Student: The target is AF_2433, a putative RNase from Archaeoglobus fulgidus: MRRERYLEKIEYIVEALSEIPERVKTPIEVSGVFYNLLTSIESAMDISAMLVKDLGGRVEDDYSNVEMLKELGIIDEELAEGLKKCNGLRNWLVHRYNRVDKELVLSSVEEVKALLLKFIQRVEDVLEKIEP

The starting antibody Fv, numbered sequentially along each chain, is: VH: EVQLVQSGAEVKKPGESLKISCKGSGYISFIQIMAWVRQMPGKGLEWMGMILVNIGQARYSPSFQGQVTISADKSITTAYLQWSSLKASDTAMYYCARLDFALDGVYAYWGQGTLVTVSS VL: DIVMTQTPLSSPVTLGQPASISCRSSQSLVDSSGNNWLSWLQQRPGQPPRLLIYKASNRFSGVPDRFSGSGAGTDFTLKISRVEAEDVGVYYCMQLLEIPLTFGGGTKVEIK

Predicted starting complex, target first:
């Protein structure tokens, strides 16, 4: 049951990232990229909170949860910093919602995608150890 | 180490052009946003605008729109502030700052400043 | 534009005593997630600005614990629990909620 909750979140991230086109031509496509990046990052932060709880840590804000995963040895420092930057980008984009910065959104796609896919792999590895 | 190193002080006459620079330390694979901040003699701080260094796109405070040009050279992680025709009222200290997304996008790192003096 | 108002303009303080600086914004600095987009900066004489506090209450790395930030919405406070000689300078609040980003007018802290 717990594994199924993780897999649901992971599948959401994979699907959202796969819907981002190689080239973006129209305003509707830009909005779709924006939505998929935000929701993918949100799902990754949810997974981080779930892992902290399941590994006996104290669940707090998204930054603290990512830091706790590093302290627990689940992710290395490089990935932890990358995930924190993704979270900060999401927060920055959300509070400026009346003006979507399409250049910032589009220029961040490849790095965000790479970091989230790396995180998913670590999560899958950990789940094998917890719920074989 | 995170450092922003700005170009040296400038003494200019009204009507002259000027381009000052701010170089960031190290290559970063994530998006970089750098800002310019003016401090007129004996006055407070004013945000002039920012630039997404990786793509060279600038955003300006309405007070500075059309007054200056903010640009970047991503290959050397450098932002620029440029005037086509300086005025005596441009005499000020100019700081650059770099946004750190890991802190929710706040300006955590500041350059040493570039003093620009414009006098006839 | 969001107007930032700081008080006092000058705060002469006896060494070792507390100092308190107020910042008021013309509109709420709270985002949809409940974060307050207010930073505190320190500018020592002849030096560039330095980040002290971000998101109203978070101390930046390397900032002594005698500095603390509090407040929410439109009213924010920076406190220095025991002023030291190195704390002389001008302190600015800065809103980061919307462009153009704006600063308070500054508060000069000095030893009397």
């Amino acid at each position: 049951m717990r594994r199924e909750r993780y897999l649901e979140k992971i599948e959401y991230i994979v699907e959202a990232l796969s819907e981002i086109p190689e080239r973006v031509k129209t305003p509707i496509e830009v909005s779709g990229v924006f939505y998929n990046l935000l929701t993918s990052i949100e799902s990754a932060m949810d997974i981080s909170a779930m892992l902290v709880k399941d590994l006996g840590g104290r669940v707090e804000d998204d930054y603290s949860n990512v830091e706790m995963l590093k302290e627990l040895g689940i992710i290395d420092e490089e990935l932890a910093e990358g995930l924190k930057k993704c979270n900060g980008l999401r927060n920055w984009l959300v509070h400026r919602y009346n003006r979507v910065d399409k250049e910032l959104v589009l220029s961040s796609v490849e790095e965000v995608k790479a970091l989230l896919l790396k995180f998913i792999q670590r999560v899958e590895d950990v789940l094998e150890k917890i719920e074989p | 180490e995170v450092q922003l190193v700005q170009s040296g002080a400038e003494v200019k006459k009204p009507g002259e052009s000027l381009k000052i620079s701010c170089k960031g330390s190290g290559y970063i694979s994530f998006i970089q946003i750098m800002a310019w901040v003016r401090q007129m003699p004996g006055k407070g701080l004013e945000w002039m605008g920012m630039i997404l260094v990786n793509i060279g796109q600038a955003r300006y405070s309405p007070s500075f729109q059309g007054q200056v040009t903010i640009s970047a050279d991503k290959s050397i992680t450098t932002a620029y502030l440029q005037w086509s025709s300086l005025k005596a009222s441009d005499t000020a200290m100019y700081y650059c700052a770099r946004l750190d997304f890991a802190l929710d996008g706040v300006y955590a790192y500041w350059g040493q400043g570039t003093l620009v003096t414009v006098s006839s | 534009d969001i107007v930032m108002t700081q008080t006092p303009l000058s705060s002469p303080v006896t060494l070792g005593q507390p100092a308190s600086i107020s910042c008021r914004s013309s509109q709420s600095l709270v985002d949809s997630s409940g974060n307050n987009w207010l930073s505190w900066l320190q500018q020592r004489p002849g030096q560039p600005p330095r980040l002290l506090i971000y998101k109203a209450s978070n101390r930046f790395s390397g900032v002594p614990d005698r500095f603390s930030g509090s407040g929410a919405g439109t009213d924010f406070t920076l406190k220095i629990s025991r002023v030291e000689a190195e704390d002389v300078g001008v302190y600015y609040c800065m809103q980061l909620l919307e462009i153009p980003l704006t600063f308070g007018g500054g508060t000069k802290v000095e030893i009397k």

How does it sit?

Tutor: All structures and binding effects here are computed, not measured. The Fv covers a mostly helical surface. Heavy Phe30 and Phe101 lie against target Lys85 and Leu89, and heavy Ile31 and Leu52 against target Leu104. Heavy Asp104 hydrogen-bonds to target Tyr63 and Asn91, heavy Arg59 pairs with target Asp101, and the light chain meets target His95.

Student: What does heavy S29Y/A102V with light W37T do?

Tutor: Heavy Ser29 hydrogen-bonds to target Glu111, heavy Ala102 touches target Lys84, and light Trp37 rests on target His95. Predicted affinity falls. The mutant has no reliable placement, so the cause is unclear.

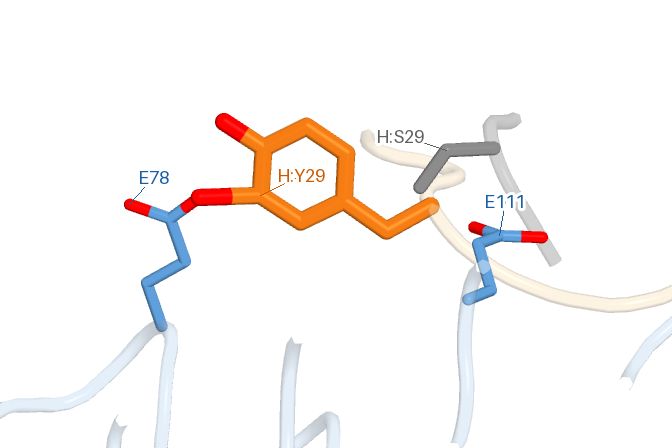
Heavy S29Y near target Glu78 and Glu111, with the old side chain gray, the new orange and the target blue. In every panel, a dashed line is a polar contact in that particular model; a bond that most other predictions lack is treated as absent in the text.

Student: And heavy I31V/L52V?

Tutor: Both original residues contact target Leu104, and heavy Ile31 also meets target Ser108. The pair is computed to be probably unfavorable. Shortening both might loosen the packing, but the pose is too uncertain to tell.

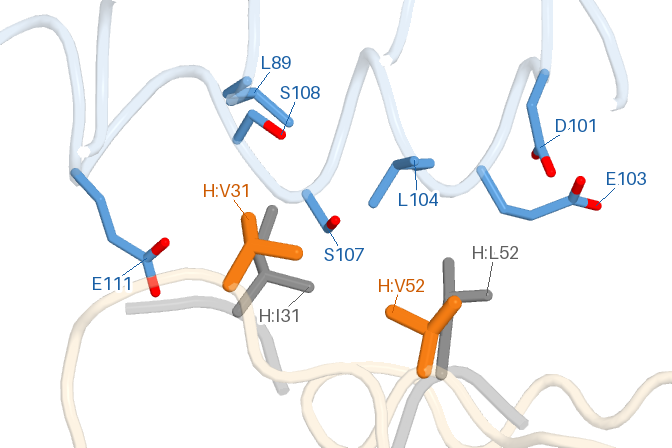
Heavy I31V/L52V near target Leu104 and Ser108.

Student: What about light K55M?

Tutor: Light Lys55, in CDR-L2, makes no lasting target contact. Predicted affinity falls, with no dependable pose to explain why. The start remains the working design.

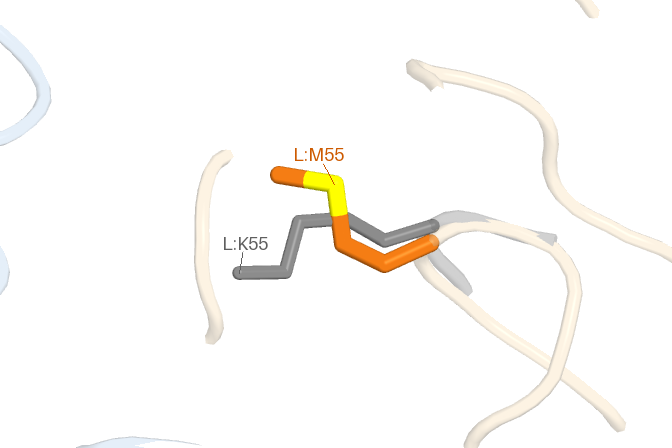
Light K55M, with the old binder overlaid on the new pose and no target residue close enough to draw.

Student: Light W37Q?

Tutor: This replaces the CDR-L1 tryptophan lying on target His95. Predicted affinity rises sharply, and the mutant becomes the working design. Light Gln37 lies against target Arg96 and hydrogen-bonds to it, while heavy Phe30 gains a backbone hydrogen bond to target Glu111. A slim amide likely suits this polar loop better than a bulky ring.

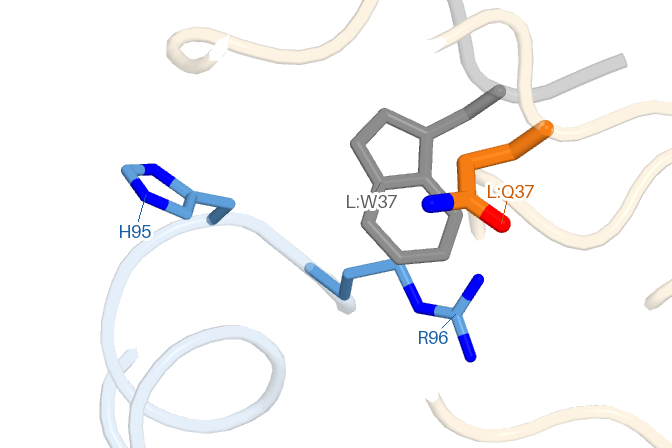
Light W37Q beside target His95 and Arg96.

Student: How does heavy S29N fare?

Tutor: Heavy Ser29, in CDR-H1, now only grazes target Lys85 and Glu111. Predicted affinity is essentially unchanged, so serine stays. Asparagine merely brushes target Glu78 and Glu111, suggesting that neither side chain contributes much.

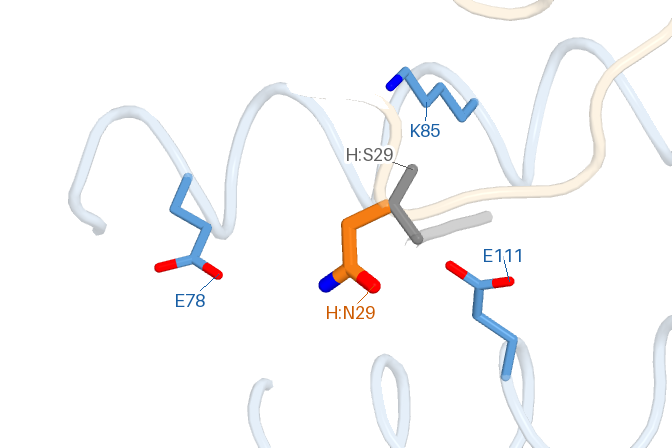
Heavy S29N near target Glu78, Lys85 and Glu111.

Student: Heavy I31V/D100E with light I99E?

Tutor: Heavy Ile31 touches target Leu104 and Ser108, with a backbone bond to Glu111. Heavy Asp100 sits near the like-charged target Glu81, and light Ile99 against target Tyr97. The combination is computed to be favorable and is carried forward.

Heavy Val31 keeps target Ser108, light Glu99 skims target Arg99, and heavy Glu100 forms a salt bridge with target Lys85. The longer acid may trade repulsion for attraction, though its effect is not isolated.

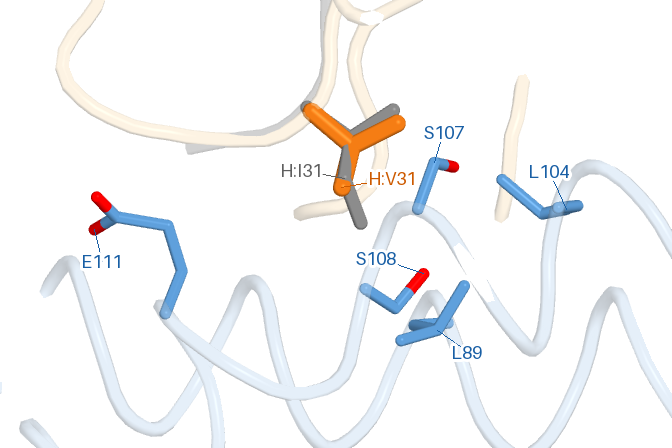
Heavy I31V near target Leu104, Ser108 and Glu111.

Student: What of heavy S29N/L99K with light L96G?

Tutor: Heavy Leu99 rests on target Trp92, which light Leu96 grazes, and heavy Ser29 brushes target Glu111. Predicted affinity falls steeply, and the changes are dropped. In a shifted pose, heavy Lys99 hydrogen-bonds to target Tyr97, while light Gly96 and heavy Asn29 make only glancing contacts. Replacing two leucines near target Trp92 with a charge and a gap plausibly spoils the nonpolar fit.

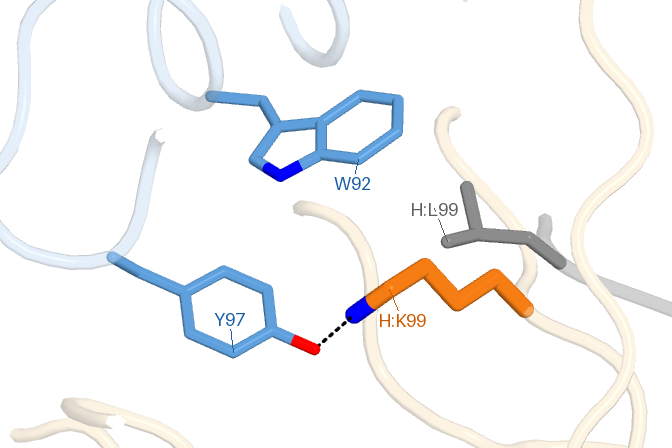
Heavy L99K with target Trp92 and Tyr97.

Student: Heavy L52M/E100D?

Tutor: Heavy Leu52, in CDR-H2, contacts target Glu103 and Leu104, and heavy Glu100 pairs with target Lys85. Predicted affinity holds about level, so the working design stands. The pose shifts, heavy Met52 meets target Asp101 and Leu104, and heavy Asp100 again neighbors target Glu81. Either the salt bridge matters little, or new hydrogen bonds from CDR-H1 to target Glu111 compensate.

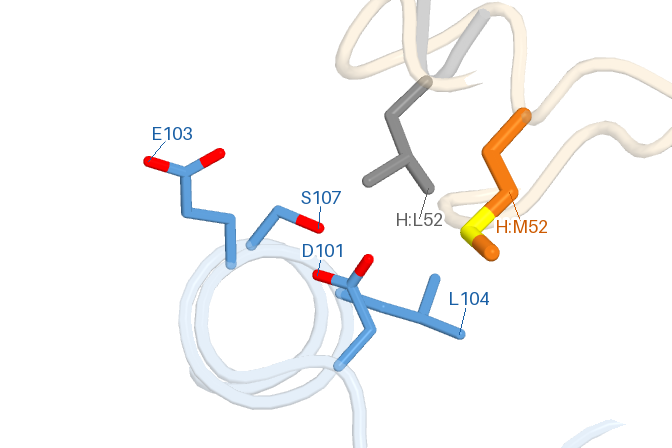
Heavy L52M near target Asp101, Glu103 and Leu104.

Student: And heavy S29N/L52I with light E98Q?

Tutor: Heavy Ser29 skims target Glu111, heavy Leu52 touches target Glu103 and Leu104, and light Glu98 has no steady partner. Predicted affinity rises, making this the working design. Heavy Asn29 and Ile52 keep the same partners, and light Gln98 just reaches target Arg96. Isoleucine's branching may fit better, but these similar contacts do not explain the gain.

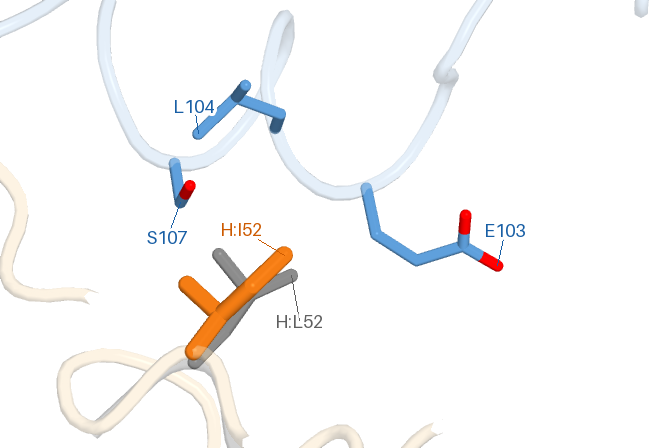
Heavy L52I beside target Glu103, Leu104 and Ser107.

Student: What does the reversal, light Q98E, do alone?

Tutor: Light Gln98, in CDR-L3, makes only that faint contact with target Arg96. The change is computed to be about neutral, and glutamine stays. Glutamate forms a salt bridge with target Arg99, whose benefit may be offset by the cost of shedding water.

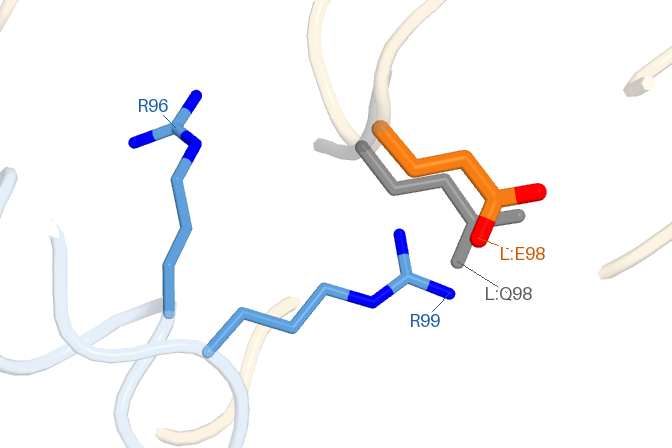
Light Q98E with target Arg96 and Arg99.

Student: Heavy I28L/F101Q/G105F?

Tutor: Heavy Phe101, in CDR-H3, nestles among target Lys85, Gly88, Leu89, Trp92 and Leu104. Heavy Gly105 grazes target Trp92, and heavy Ile28 has no regular contact. This mutant is computed to be strongly unfavorable and is set aside.

The Fv binds in a different pose. Heavy Gln101 touches target Gly88 and makes a backbone bond to Asn91, heavy Phe105 covers target Asn91, Trp92 and His95, and heavy Leu28 brushes target Lys85. Losing the aromatic anchor, adding bulk nearby, or both could be responsible.

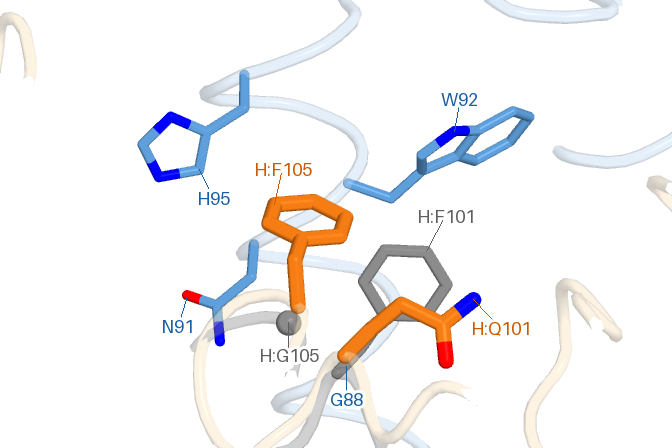
Heavy F101Q/G105F near target Gly88, Asn91, Trp92 and His95, with the old binder overlaid on the new pose.

Student: How about heavy I28E/V31T/G105N?

Tutor: Heavy Ile28 lacks a partner, heavy Val31 now touches target Leu104, and heavy Gly105 skims target Trp92. Predicted affinity hardly moves, and nothing is kept. Heavy Glu28 remains unengaged, but heavy Thr31 hydrogen-bonds to target Glu111 and heavy Asn105 to the backbone of target Gly88. The pose shifts and loses some packing elsewhere, perhaps cancelling those gains.

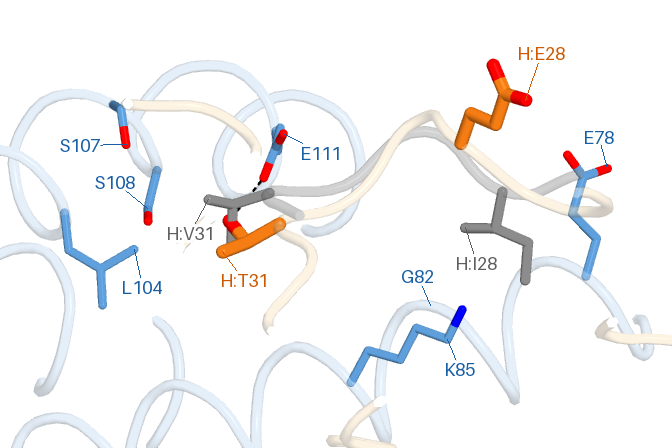
Heavy I28E/V31T near target Glu78, Lys85, Leu104 and Glu111.

Student: Heavy Q57A with light L101P?

Tutor: Heavy Gln57 lies against target Glu103, while light Leu101 has no consistent target contact. Predicted affinity rises, and both changes join the working design. Heavy Ala57 still meets target Glu103, light Pro101 stays off the target, and light Leu96 settles onto target Trp92. Proline might shape CDR-L3 helpfully, but the two effects cannot be separated.

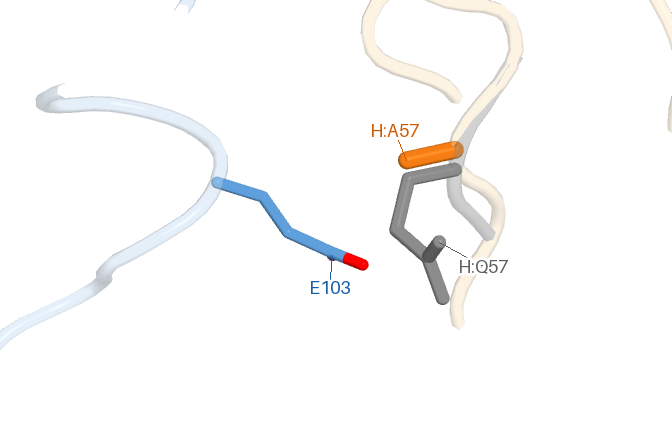
Heavy Q57A beside target Glu103.

Student: What about heavy I33M/R59Y with light L96I?

Tutor: Heavy Ile33 touches target Leu104, and heavy Arg59 pairs with target Asp101. Light Leu96 contacts target Trp92 and makes a backbone bond to Arg96. Predicted affinity stays much the same, leaving the working design as it is.

Heavy Met33 adds target Trp92, heavy Tyr59 hydrogen-bonds to target Asp101, and light Ile96 adds a backbone bond to target Asn98. Losing the salt bridge and some CDR-H2 packing may balance these additions.

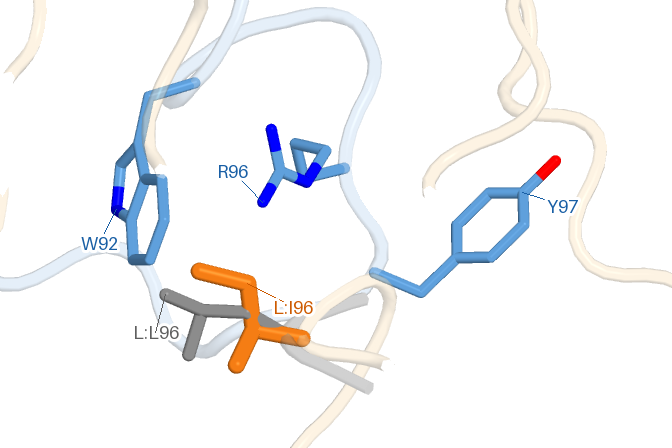
Light L96I near target Trp92, Arg96 and Tyr97.

Student: Heavy D104E with light S33G?

Tutor: Heavy Asp104 hydrogen-bonds to target Tyr63, Asn91 and Arg96, and light Ser33 bonds to and rests on target His95. Predicted affinity falls slightly, so neither change is kept. Heavy Glu104 retains those partners and adds target Gly88, which heavy Phe101 loses. Light Gly33 holds target His95 by a backbone bond alone. Mild crowding or reduced packing could account for the dip.

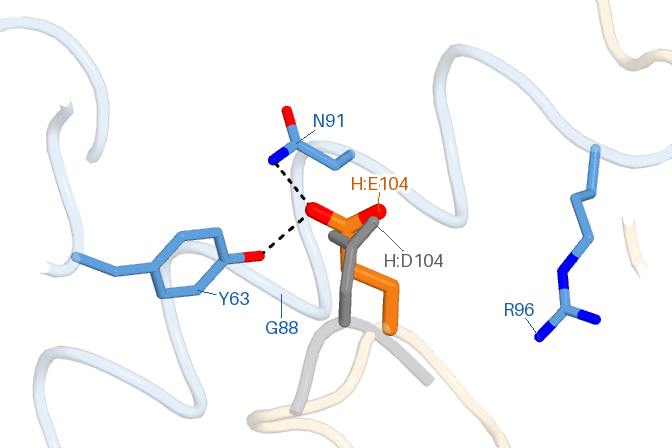
Heavy D104E with target Tyr63, Gly88, Asn91 and Arg96.

Student: Which design ranks highest overall?

Tutor: The one carrying heavy S29N/I31V/L52I/Q57A/D100E and light W37Q/E98Q/I99E/L101P, with predicted affinity far above the start: VH: EVQLVQSGAEVKKPGESLKISCKGSGYINFVQIMAWVRQMPGKGLEWMGMIIVNIGAARYSPSFQGQVTISADKSITTAYLQWSSLKASDTAMYYCARLEFALDGVYAYWGQGTLVTVSS VL: DIVMTQTPLSSPVTLGQPASISCRSSQSLVDSSGNNQLSWLQQRPGQPPRLLIYKASNRFSGVPDRFSGSGAGTDFTLKISRVEAEDVGVYYCMQLLQEPPTFGGGTKVEIK

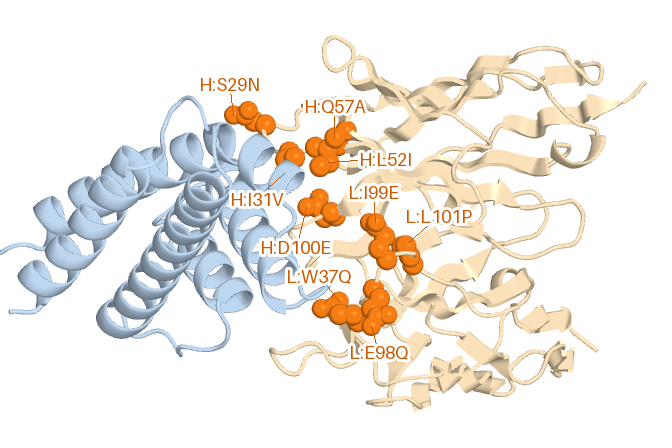
The final complex, with the target pale blue, the binder pale orange and changed side chains as orange spheres.

Student: What does this target want from a binder?

Tutor: The predictions favor a nonpolar core with polar edges. Aromatic heavy Phe30 and Phe101 cover the patch around target Leu89, heavy Leu99 and light Leu96 meet target Trp92, and aliphatic heavy residues 31, 33 and 52 surround target Leu104.

At the edges, the clearest preference is glutamine over tryptophan at light 37, facing target Arg96. The best design also places heavy Asp104 by target Tyr63 and Asn91, and heavy Glu100 by target Lys85, though extra salt bridges and hydrogen bonds often leave predicted affinity level.

The predictions disfavor methionine at light 55 and, most strongly, combinations that remove both leucines near target Trp92 or make heavy 101 polar while adding bulk at heavy 105.